# Substitutions in a minibinder directed against a bacterial antitoxin

The target was a bacterial antitoxin.

Target sequence: MSDKLPMILSTLEDIIFSLELIAKRFESIHSSDDFLADENGLEKLDSISMRLVAVGEGFKNIDKLTDKKLLIQYPSIDWKGVKGIRDILSHHYFDLDAETIFSICDNYLNELLLVAKQINKNFAHEYEDNTQ

Starting binder sequence: SDEEKEKLKAELREIIAELFPQLKARHAQRRAIEAGGGDTPDGKERLREVNAEISALRKEFAHYILKLAAVLIDD

Computed backbone of the complex, before any changes:
């Protein structure tokens, strides 16, 4: 466990960075129509989609590194759903993907970011206490 | 079981497929109200109603999207 602690912390920090970037890019998006309105909107749809997929992959790595014992401590989040975001995107039907991404961001992004920060804070404290 | 998972996937996809056109219809309704006099008292009330409907549908859509994602990751 101790030799994995820096990797876990690094992965959590990367996840938080990606979630914060998603939140910043989402600030100007007020409906799924905004994603499809012009090239700038489409660029945001692509960027947010890729970052959400990367977040899901990051949490898969956290489960692997922690033997699935960390994320289960935070049951308010549907971790299977978050890790499965890649598998629900069509990549062919931009209006469906735009609604999918908007609805996820609008309903779940803020809580996921808060919980990710809480995990990082709690885990970093445990890492400092268990340095040997 | 595998059979139960495939039934659940199909059910979730059907629910999502029924919700998406409703969301599209409400987005179109909102655009029409905005174009046709959204600044009037009647227009503002209609916008509040349609926005509430969109919000409710979006929550439902997001819920089933994540449920489908959760089933798909088990594969």
């Amino acid at each position: 466990m101790s030799d994995k602690l820096p990797m876990i912390l690094s992965t959590l920090e990367d996840i938080i960075f990606s979630l914060e970037l998603i939140a910043k890019r989402f600030e100007s998006i007020h409906s799924s129509d905004d994603f499809l309105a012009d090239e700038n909107g489409l660029e945001k749809l692509d960027s947010i989609s890729m970052r959400l997929v990367a977040v899901g992959e990051g949490f898969k790595n956290i489960d692997k590194l922690t033997d699935k014992k960390l994320l289960i401590q935070y049951p308010s989040i549907d971790w299977k759903g978050v890790k499965g975001i890649r598998d629900i995107l069509s990549h062919h039907y931009f209006d469906l993907d735009a609604e999918t991404i908007f609805s996820i961001c609008d309903n779940y992004l803020n809580e996921l970011l808060l919980v990710a920060k809480q995990i990082n804070k709690n885990f970093a404290h445990e890492y400092e206490d268990n340095t040997q | 079981s595998d059979e139960e998972k495939e039934k659940l996937k199909a059910e979730l996809r059907e629910i999502i497929a029924e919700l998406f056109p409703q969301l599209k219809a409400r987005h179109a309704q909102r655009r029409a109200i905005e174009a046709g006099g959204g600044d009037t008292p009647d227009g503002k009330e209609r916008l509040r109603e349609v926005n509430a409907e969109i919000s409710a549908l979006r929550k439902e859509f997001a819920h089933y999207i994540l449920k489908l994602a959760a089933v798909l990751i088990d594969d």

All structures and outcomes reported here were computed with a structural model and, though plausible, have not been confirmed by experiment.

## Round 1: F61V

The first substitution replaced Phe61 in the binder's second helix, where the ring lay against the target's Leu96, Glu99, Thr100 and Ser103. The variant came out far behind the starting design in the prediction. It could not be placed reliably on the target, which suggested that valine was too short to cover the surface spanned by the ring. The starting sequence remained the working design.

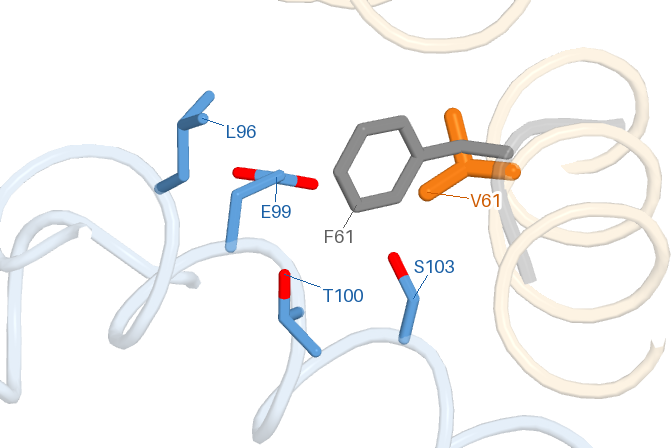
F61V beside target Leu96, Glu99, Thr100 and Ser103, with the old side chain in gray, the new one in orange and target residues in blue. Only one of the repeated predictions is pictured each time, with dashes for its possible hydrogen bonds; only those that persist from model to model count as bonds in the text.

## Round 2: R58Q

Arg58, also in the binder's second helix, touched target Phe102 and Ser103 and formed a salt bridge with Asp106. With glutamine there, the design came out ahead in the prediction. Gln58 kept the Phe102 contact and hydrogen-bonded to target Glu99, while binder His27 gained contact with target Asp33. The shorter amide probably helped by engaging Glu99, a residue that both binder helices already met. R58Q entered the working design.

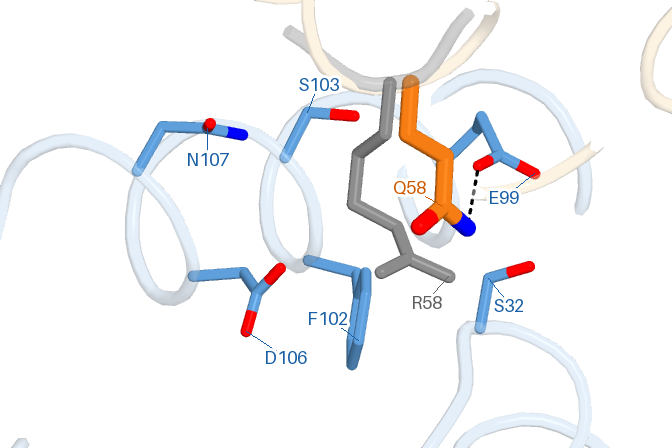
R58Q with target Ser32, Glu99, Phe102, Ser103, Asp106 and Asn107.

## Round 3: Q58L/A62K

This round changed binder Gln58, which met target Glu99 and Phe102, and Ala62, which sat one turn further along against target Ser103, Asn107 and Tyr108. The prediction put the pair far behind the working design, and no dependable binding arrangement emerged. Leucine could not supply the glutamine's hydrogen bond, and lysine may have crowded the alanine's site, but the two effects could not be separated.

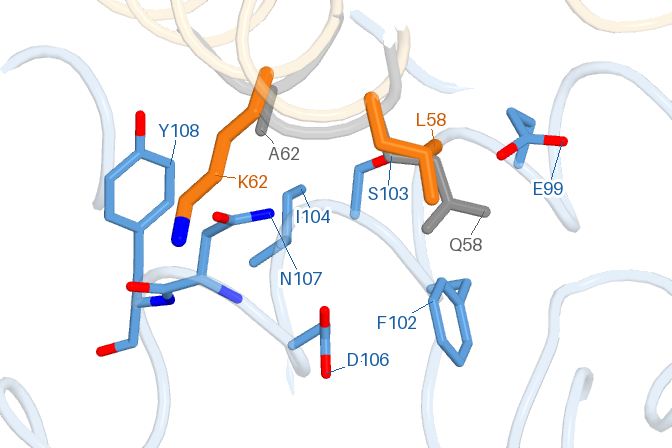
Q58L/A62K laid onto the earlier design's pose, with target Glu99, Phe102, Ser103, Ile104, Asp106, Asn107 and Tyr108.

## Round 4: R30A/A69W

Arg30 in the binder's first helix formed a salt bridge with target Asp33, and Ala69 in the second rested on target Gly81, Gly84 and Ile88. Replacing both left the design far behind, its position on the target uncertain. Glycines let helices approach closely, so there was probably little room for tryptophan, although removal of the salt bridge may also have contributed.

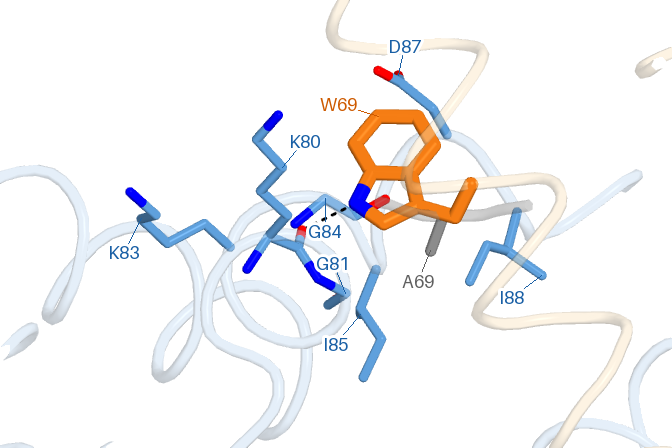
A69W with target Lys80, Gly81, Lys83, Gly84, Ile85, Asp87 and Ile88.

## Round 5: E14R

Glu14, a first-helix binder residue with no persistent target contact, was changed to arginine. The variant came out about level with the working design and was not adopted. Arg14 found no regular partner either, so the charge reversal was presumably too far from the target to matter.

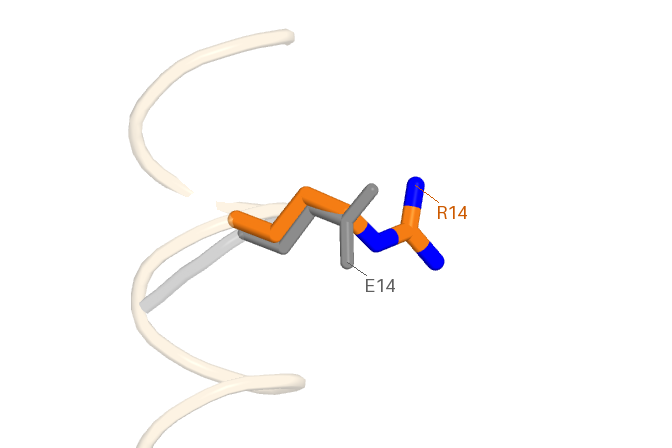
E14R, with no target residue near enough to be drawn.

## Round 6: A70Y

Tyrosine replaced Ala70, which lay against target Lys80 near the end of the binder's second helix. This design fell far behind in the prediction. Tyr70 still touched Lys80, so the contacts did not account for the result, though the ring may have been difficult to accommodate so near the target helix.

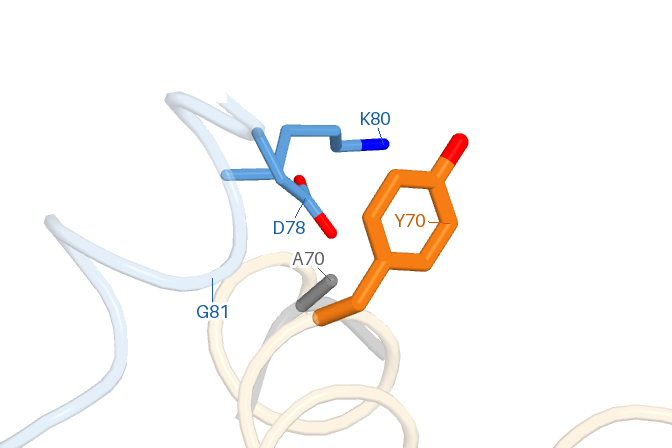
A70Y with target Asp78, Lys80 and Gly81.

## Round 7: A62Y

Binder Ala62, nestled against target Ser103, Asn107 and Tyr108, was enlarged to tyrosine. The result came out far behind the working design. Tyr62 kept those neighbors and reached target Ile104, but binder Ile65 lost its own contact with Ile104, and the backbone hydrogen bond from binder His63 to Tyr108 disappeared. The ring seemed to gain contact at the expense of the surrounding fit.

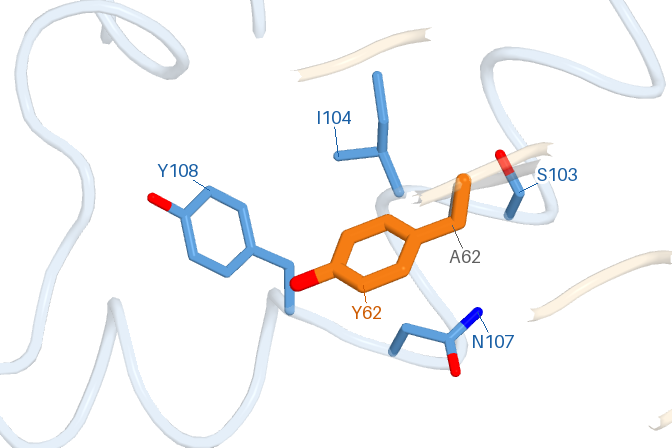
A62Y with target Ser103, Ile104, Asn107 and Tyr108.

## Round 8: L66S

Leu66, in the binder's second helix, covered target Gly81 and Tyr108. Serine in its place put the design far behind. Ser66 hydrogen-bonded to target Asp78 and still touched Tyr108, but no longer Gly81. Binder His63 lost its backbone bond to Tyr108, and binder Ile65 parted from target Ile88 and Ile104. The new polar bond was apparently a poor exchange for leucine's nonpolar bulk.

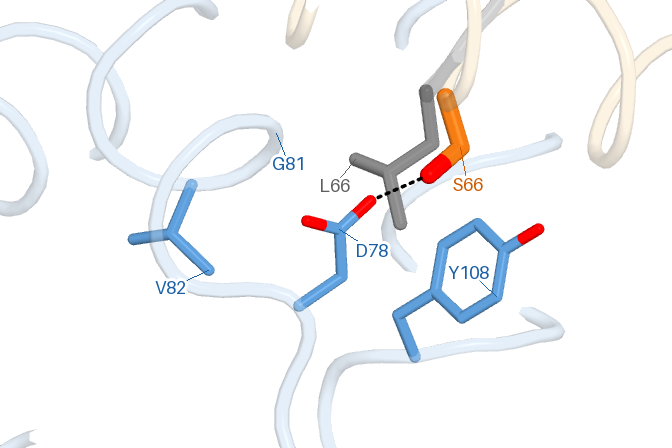
L66S with target Asp78, Gly81, Val82 and Tyr108.

## Round 9: A62T

Threonine was introduced at binder Ala62, facing target Ser103, Asn107 and Tyr108. In the prediction it came out far behind. Thr62 hydrogen-bonded to Asn107 and the Ser103 backbone but no longer touched Tyr108. The links from binder His63 to Tyr108 and from binder Ile65 to target Ile104 were also lost. Even a small branched side chain appeared to disturb the seating of the helix.

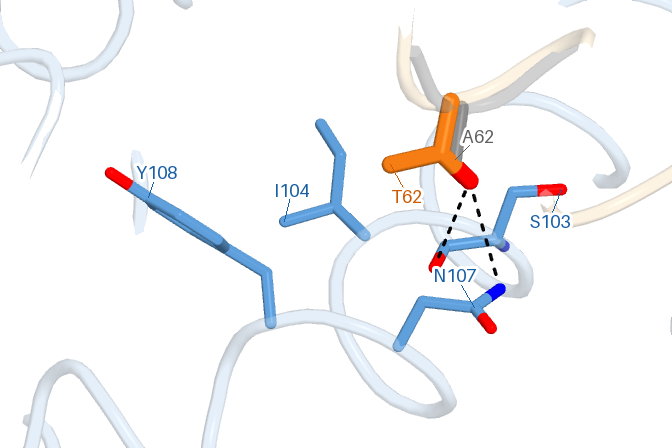
A62T with target Ser103, Ile104, Asn107 and Tyr108.

## Round 10: A62E

Glutamate was placed where the methyl group of binder Ala62 met target Ser103, Asn107 and Tyr108. The variant finished far behind the working design, and the model gave no trustworthy complex. Taken with the tyrosine and threonine results, this pointed to limited space, perhaps compounded by the cost of burying a charge.

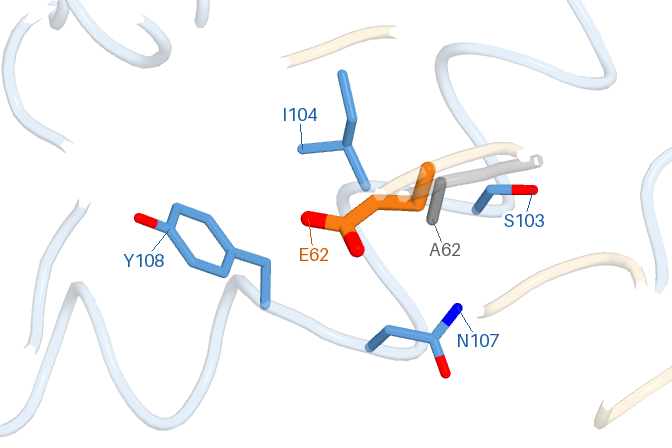
A62E with target Ser103, Ile104, Asn107 and Tyr108.

## Round 11: K59Y/A62Y

Tyrosines replaced binder Lys59, which only grazed target Asn107, and Ala62, which contacted target Ser103, Asn107 and Tyr108. Together they came out far behind. Tyr59 remained at the fringe of Asn107, while Tyr62 added target Ile104 to the alanine's neighbors. Binder His63 lost its backbone bond to Tyr108, and binder Ile65 lost target Ile88 and Ile104. The resemblance to A62Y alone suggested crowding at position 62 that K59Y did not offset.

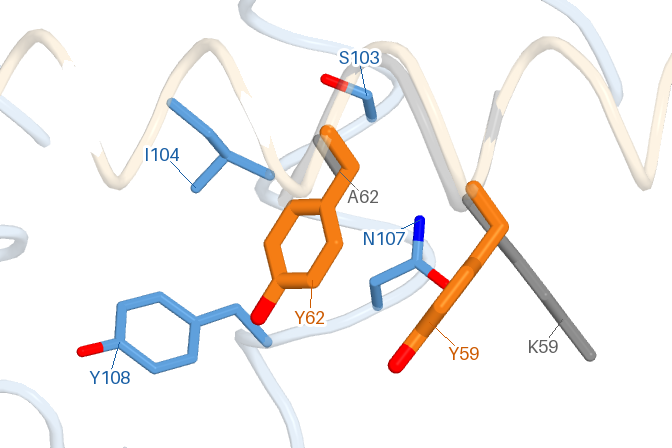
K59Y/A62Y with target Ser103, Ile104, Asn107 and Tyr108.

## Round 12: S55A/I73A

Two residues of the binder's second helix became alanine: Ser55, which had no lasting target contact, and Ile73, which lay against target Lys60, Lys80, Lys83 and Gly84. The prediction placed this variant ahead, and both substitutions joined R58Q in the working design.

Ala55 had no regular partner, and Ala73 only brushed target Lys80, Gly84 and Asp87. Binder Lys59 settled against target Asn107, whereas binder His27, Phe61 and His63 lost their respective links to target Asp33, Leu96 and Tyr108. The contacts offered no clear explanation. Alanine may have stabilized the helix at position 55 or eased the fit among the target's lysines at position 73, but neither substitution was tested alone.

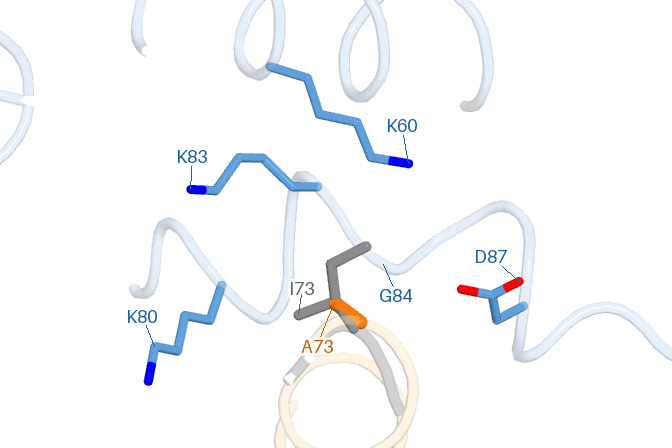
I73A with target Lys60, Lys80, Lys83, Gly84 and Asp87.

## Round 13: R30L

Leucine replaced binder Arg30, which in the working design hydrogen-bonded to target Ser31 and paired with Asp33. The design came out behind. Leu30 made no sustained contact, binder His27 lost its hydrogen bonds to target Ser32 and Glu99, and binder Lys59 left target Asn107. Binder Phe61 regained target Leu96, and the backbone at Ala62 and His63 bonded to target Tyr108, but these gains apparently did not compensate for the first helix's lost polar contacts.

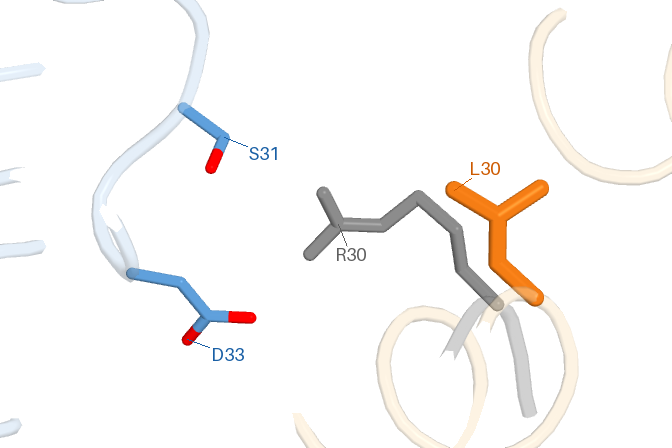
R30L with target Ser31 and Asp33.

## Round 14: R30K

Binder Arg30, the partner of target Ser31 and Asp33, was next exchanged for lysine, which carries the same charge. The prediction left it behind the working design. Lys30 held neither partner consistently. Binder Phe61 gained target Ser103 and binder Ala62 a backbone bond to target Tyr108, while binder Lys59 lost target Asn107. Charge alone seemed insufficient, and arginine's reach and broad hydrogen-bonding group probably mattered.

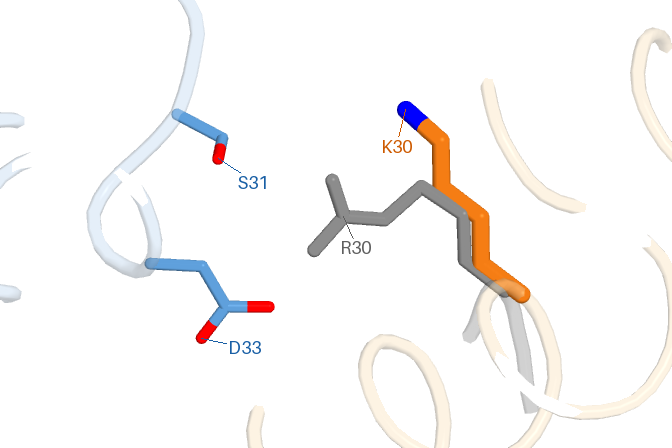
R30K with target Ser31 and Asp33.

## Round 15: H27F/R30K

This round altered binder His27, hydrogen-bonded to target Ser32 and Glu99, along with Arg30, which engaged target Ser31 and Asp33. The combination came out far behind. Phe27 only skimmed the histidine's partners, and Lys30 had no stable contact. Binder Gln58 and Lys59 lost target Phe102 and Asn107, although binder Phe61, Ala62 and Leu66 gained links to target Leu96, Tyr108 and Asp78, respectively. Because R30K alone had cost less, H27F probably added to the loss by removing the ring nitrogens needed for hydrogen bonding.

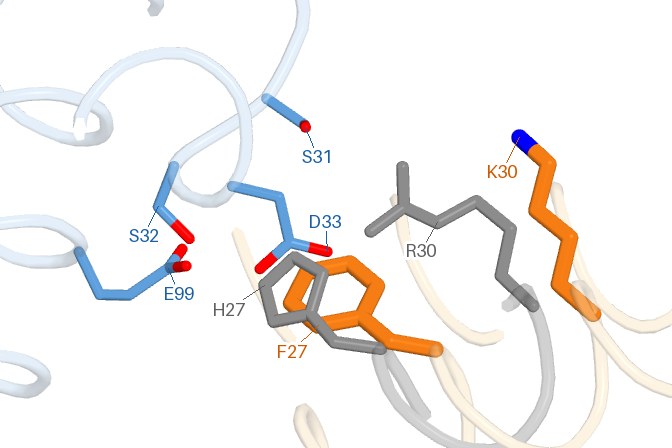
H27F/R30K with target Ser31, Ser32, Asp33 and Glu99.

## Round 16: K59S

Binder Lys59, resting on target Asn107, was shortened to serine. This variant ended behind the working design. Ser59 scarcely reached Asn107 and binder Ile65 lost target Ile88, while binder His27 gained target Asp33 and binder Phe61 gained target Leu96 and Ser103. Lysine's long, flexible chain may have lain along Asn107 more readily than serine or the tyrosine tried earlier.

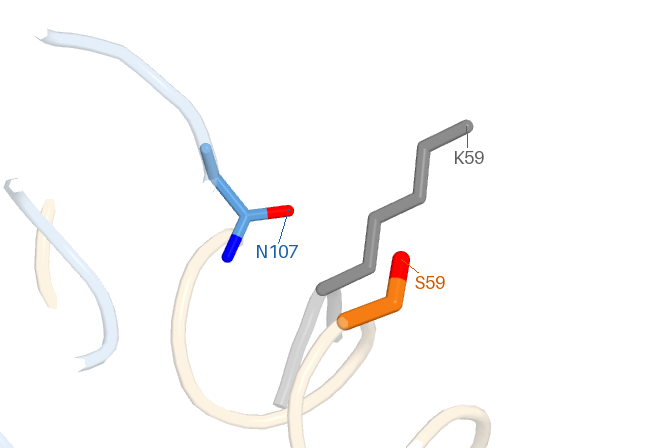
K59S with target Asn107.

## Round 17: F61N/L68M

The substitutions fell on binder Phe61, then touching target Glu99 and Thr100, and binder Leu68, touching target Ile88. They came out far behind in the prediction. Asn61 turned to target Ser103 and hydrogen-bonded to it, while Met68 kept Ile88. Binder Gln58 gained a backbone bond to target Asn107, and binder Leu72 reached Ile88. Given the F61V result, loss of the ring was the likelier cause, though methionine's share was not isolated.

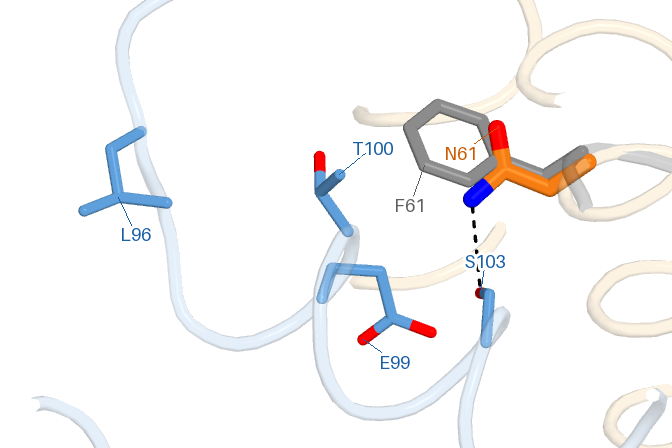
F61N with target Leu96, Glu99, Thr100 and Ser103.

## Round 18: I65V

Binder Ile65 sat among target Ile88, Thr100 and Ile104, and valine shortened it by one carbon. The change put the design behind. Of those neighbors, Val65 retained only Ile104. Binder Lys59 lost target Asn107, while binder His27 gained target Asp33 and the binder backbone at Ala62 and His63 bonded to target Tyr108. Isoleucine's extra length was probably needed to span this largely nonpolar patch.

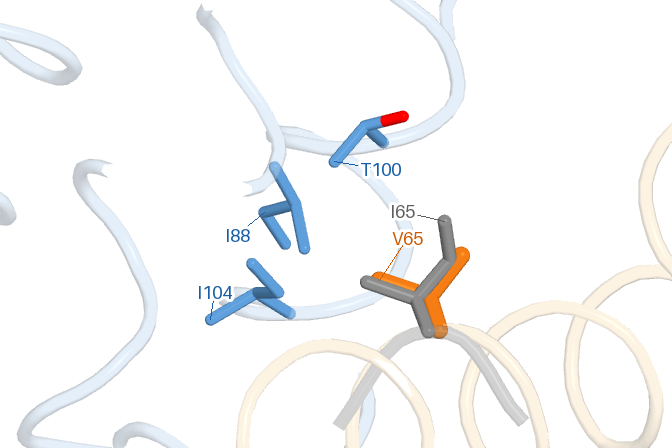
I65V with target Ile88, Thr100 and Ile104.

## Round 19: L72N

Asparagine replaced Leu72, which leaned on target Asp87 near the binder's C-terminus. The variant came out far behind the working design. Asn72 still touched Asp87, binder Ala62 gained a backbone bond to target Tyr108, and binder Lys59 lost target Asn107. These shifts did not explain so large an effect, which may have reflected asparagine's greater polarity or lower tendency to form a helix.

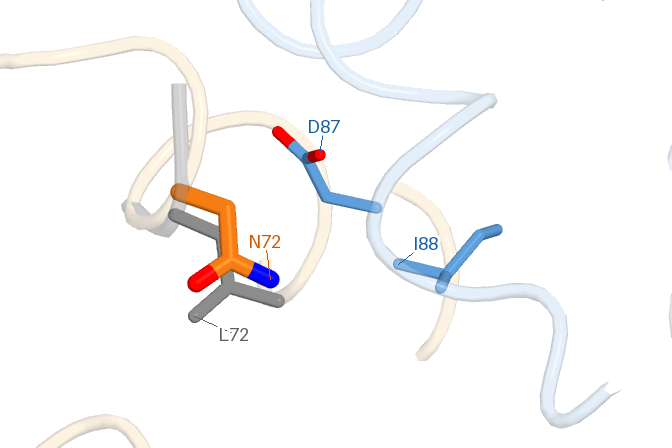
L72N with target Asp87 and Ile88.

## The final design and the preferences of the target

The best design was that of round 12, carrying S55A/R58Q/I73A. It came out far ahead of the starting design in the prediction, and its interface was modelled with confidence.

Final binder sequence: SDEEKEKLKAELREIIAELFPQLKARHAQRRAIEAGGGDTPDGKERLREVNAEIAALQKEFAHYILKLAAVLADD

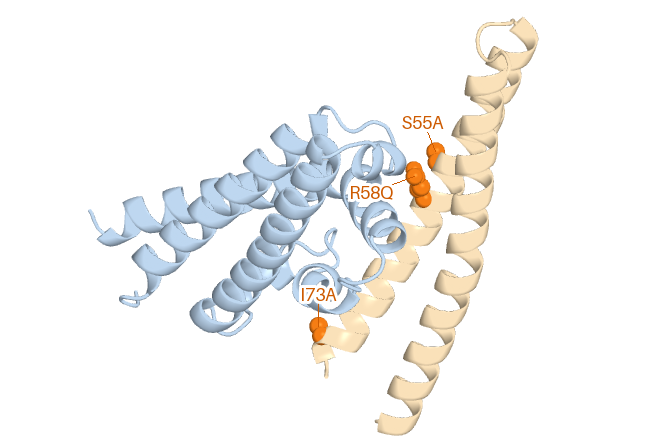
The whole final complex, with the target in pale blue, the binder in pale orange and the side chains that differ from the start as orange spheres.

The predictions favored a second binder helix with substantial nonpolar side chains: Phe61 against target Glu99 and Thr100, Ile65 across Ile88, Thr100 and Ile104, Leu66 over Gly81 and Tyr108, and Leu72 beside Asp87. Between these, they favored alanine, most clearly at binder position 62, also at 70 and, on the evidence of a paired substitution, at 69. Alanines at 55 and 73 were favored as a pair.

At the polar part of the site, the preferred binder residues had suitable reach and hydrogen-bonding groups: His27 for target Ser32 and Glu99, Arg30 for Ser31 and Asp33, and Gln58 for Glu99, with Lys59 lying along Asn107. Binder Phe20, Leu23 and Leu68 added packing, and Lys24, Arg31 and Asp74 formed salt bridges with target Asp95, Asp33 and Lys80, respectively, although none of these was tested on its own.

The predictions argued against enlarging the closely packed alanines, shrinking the nonpolar anchors or making them polar, and removing the first helix's hydrogen-bonding groups. New hydrogen bonds at binder positions 61, 62 and 66 did not appear to repay the close packing given up for them.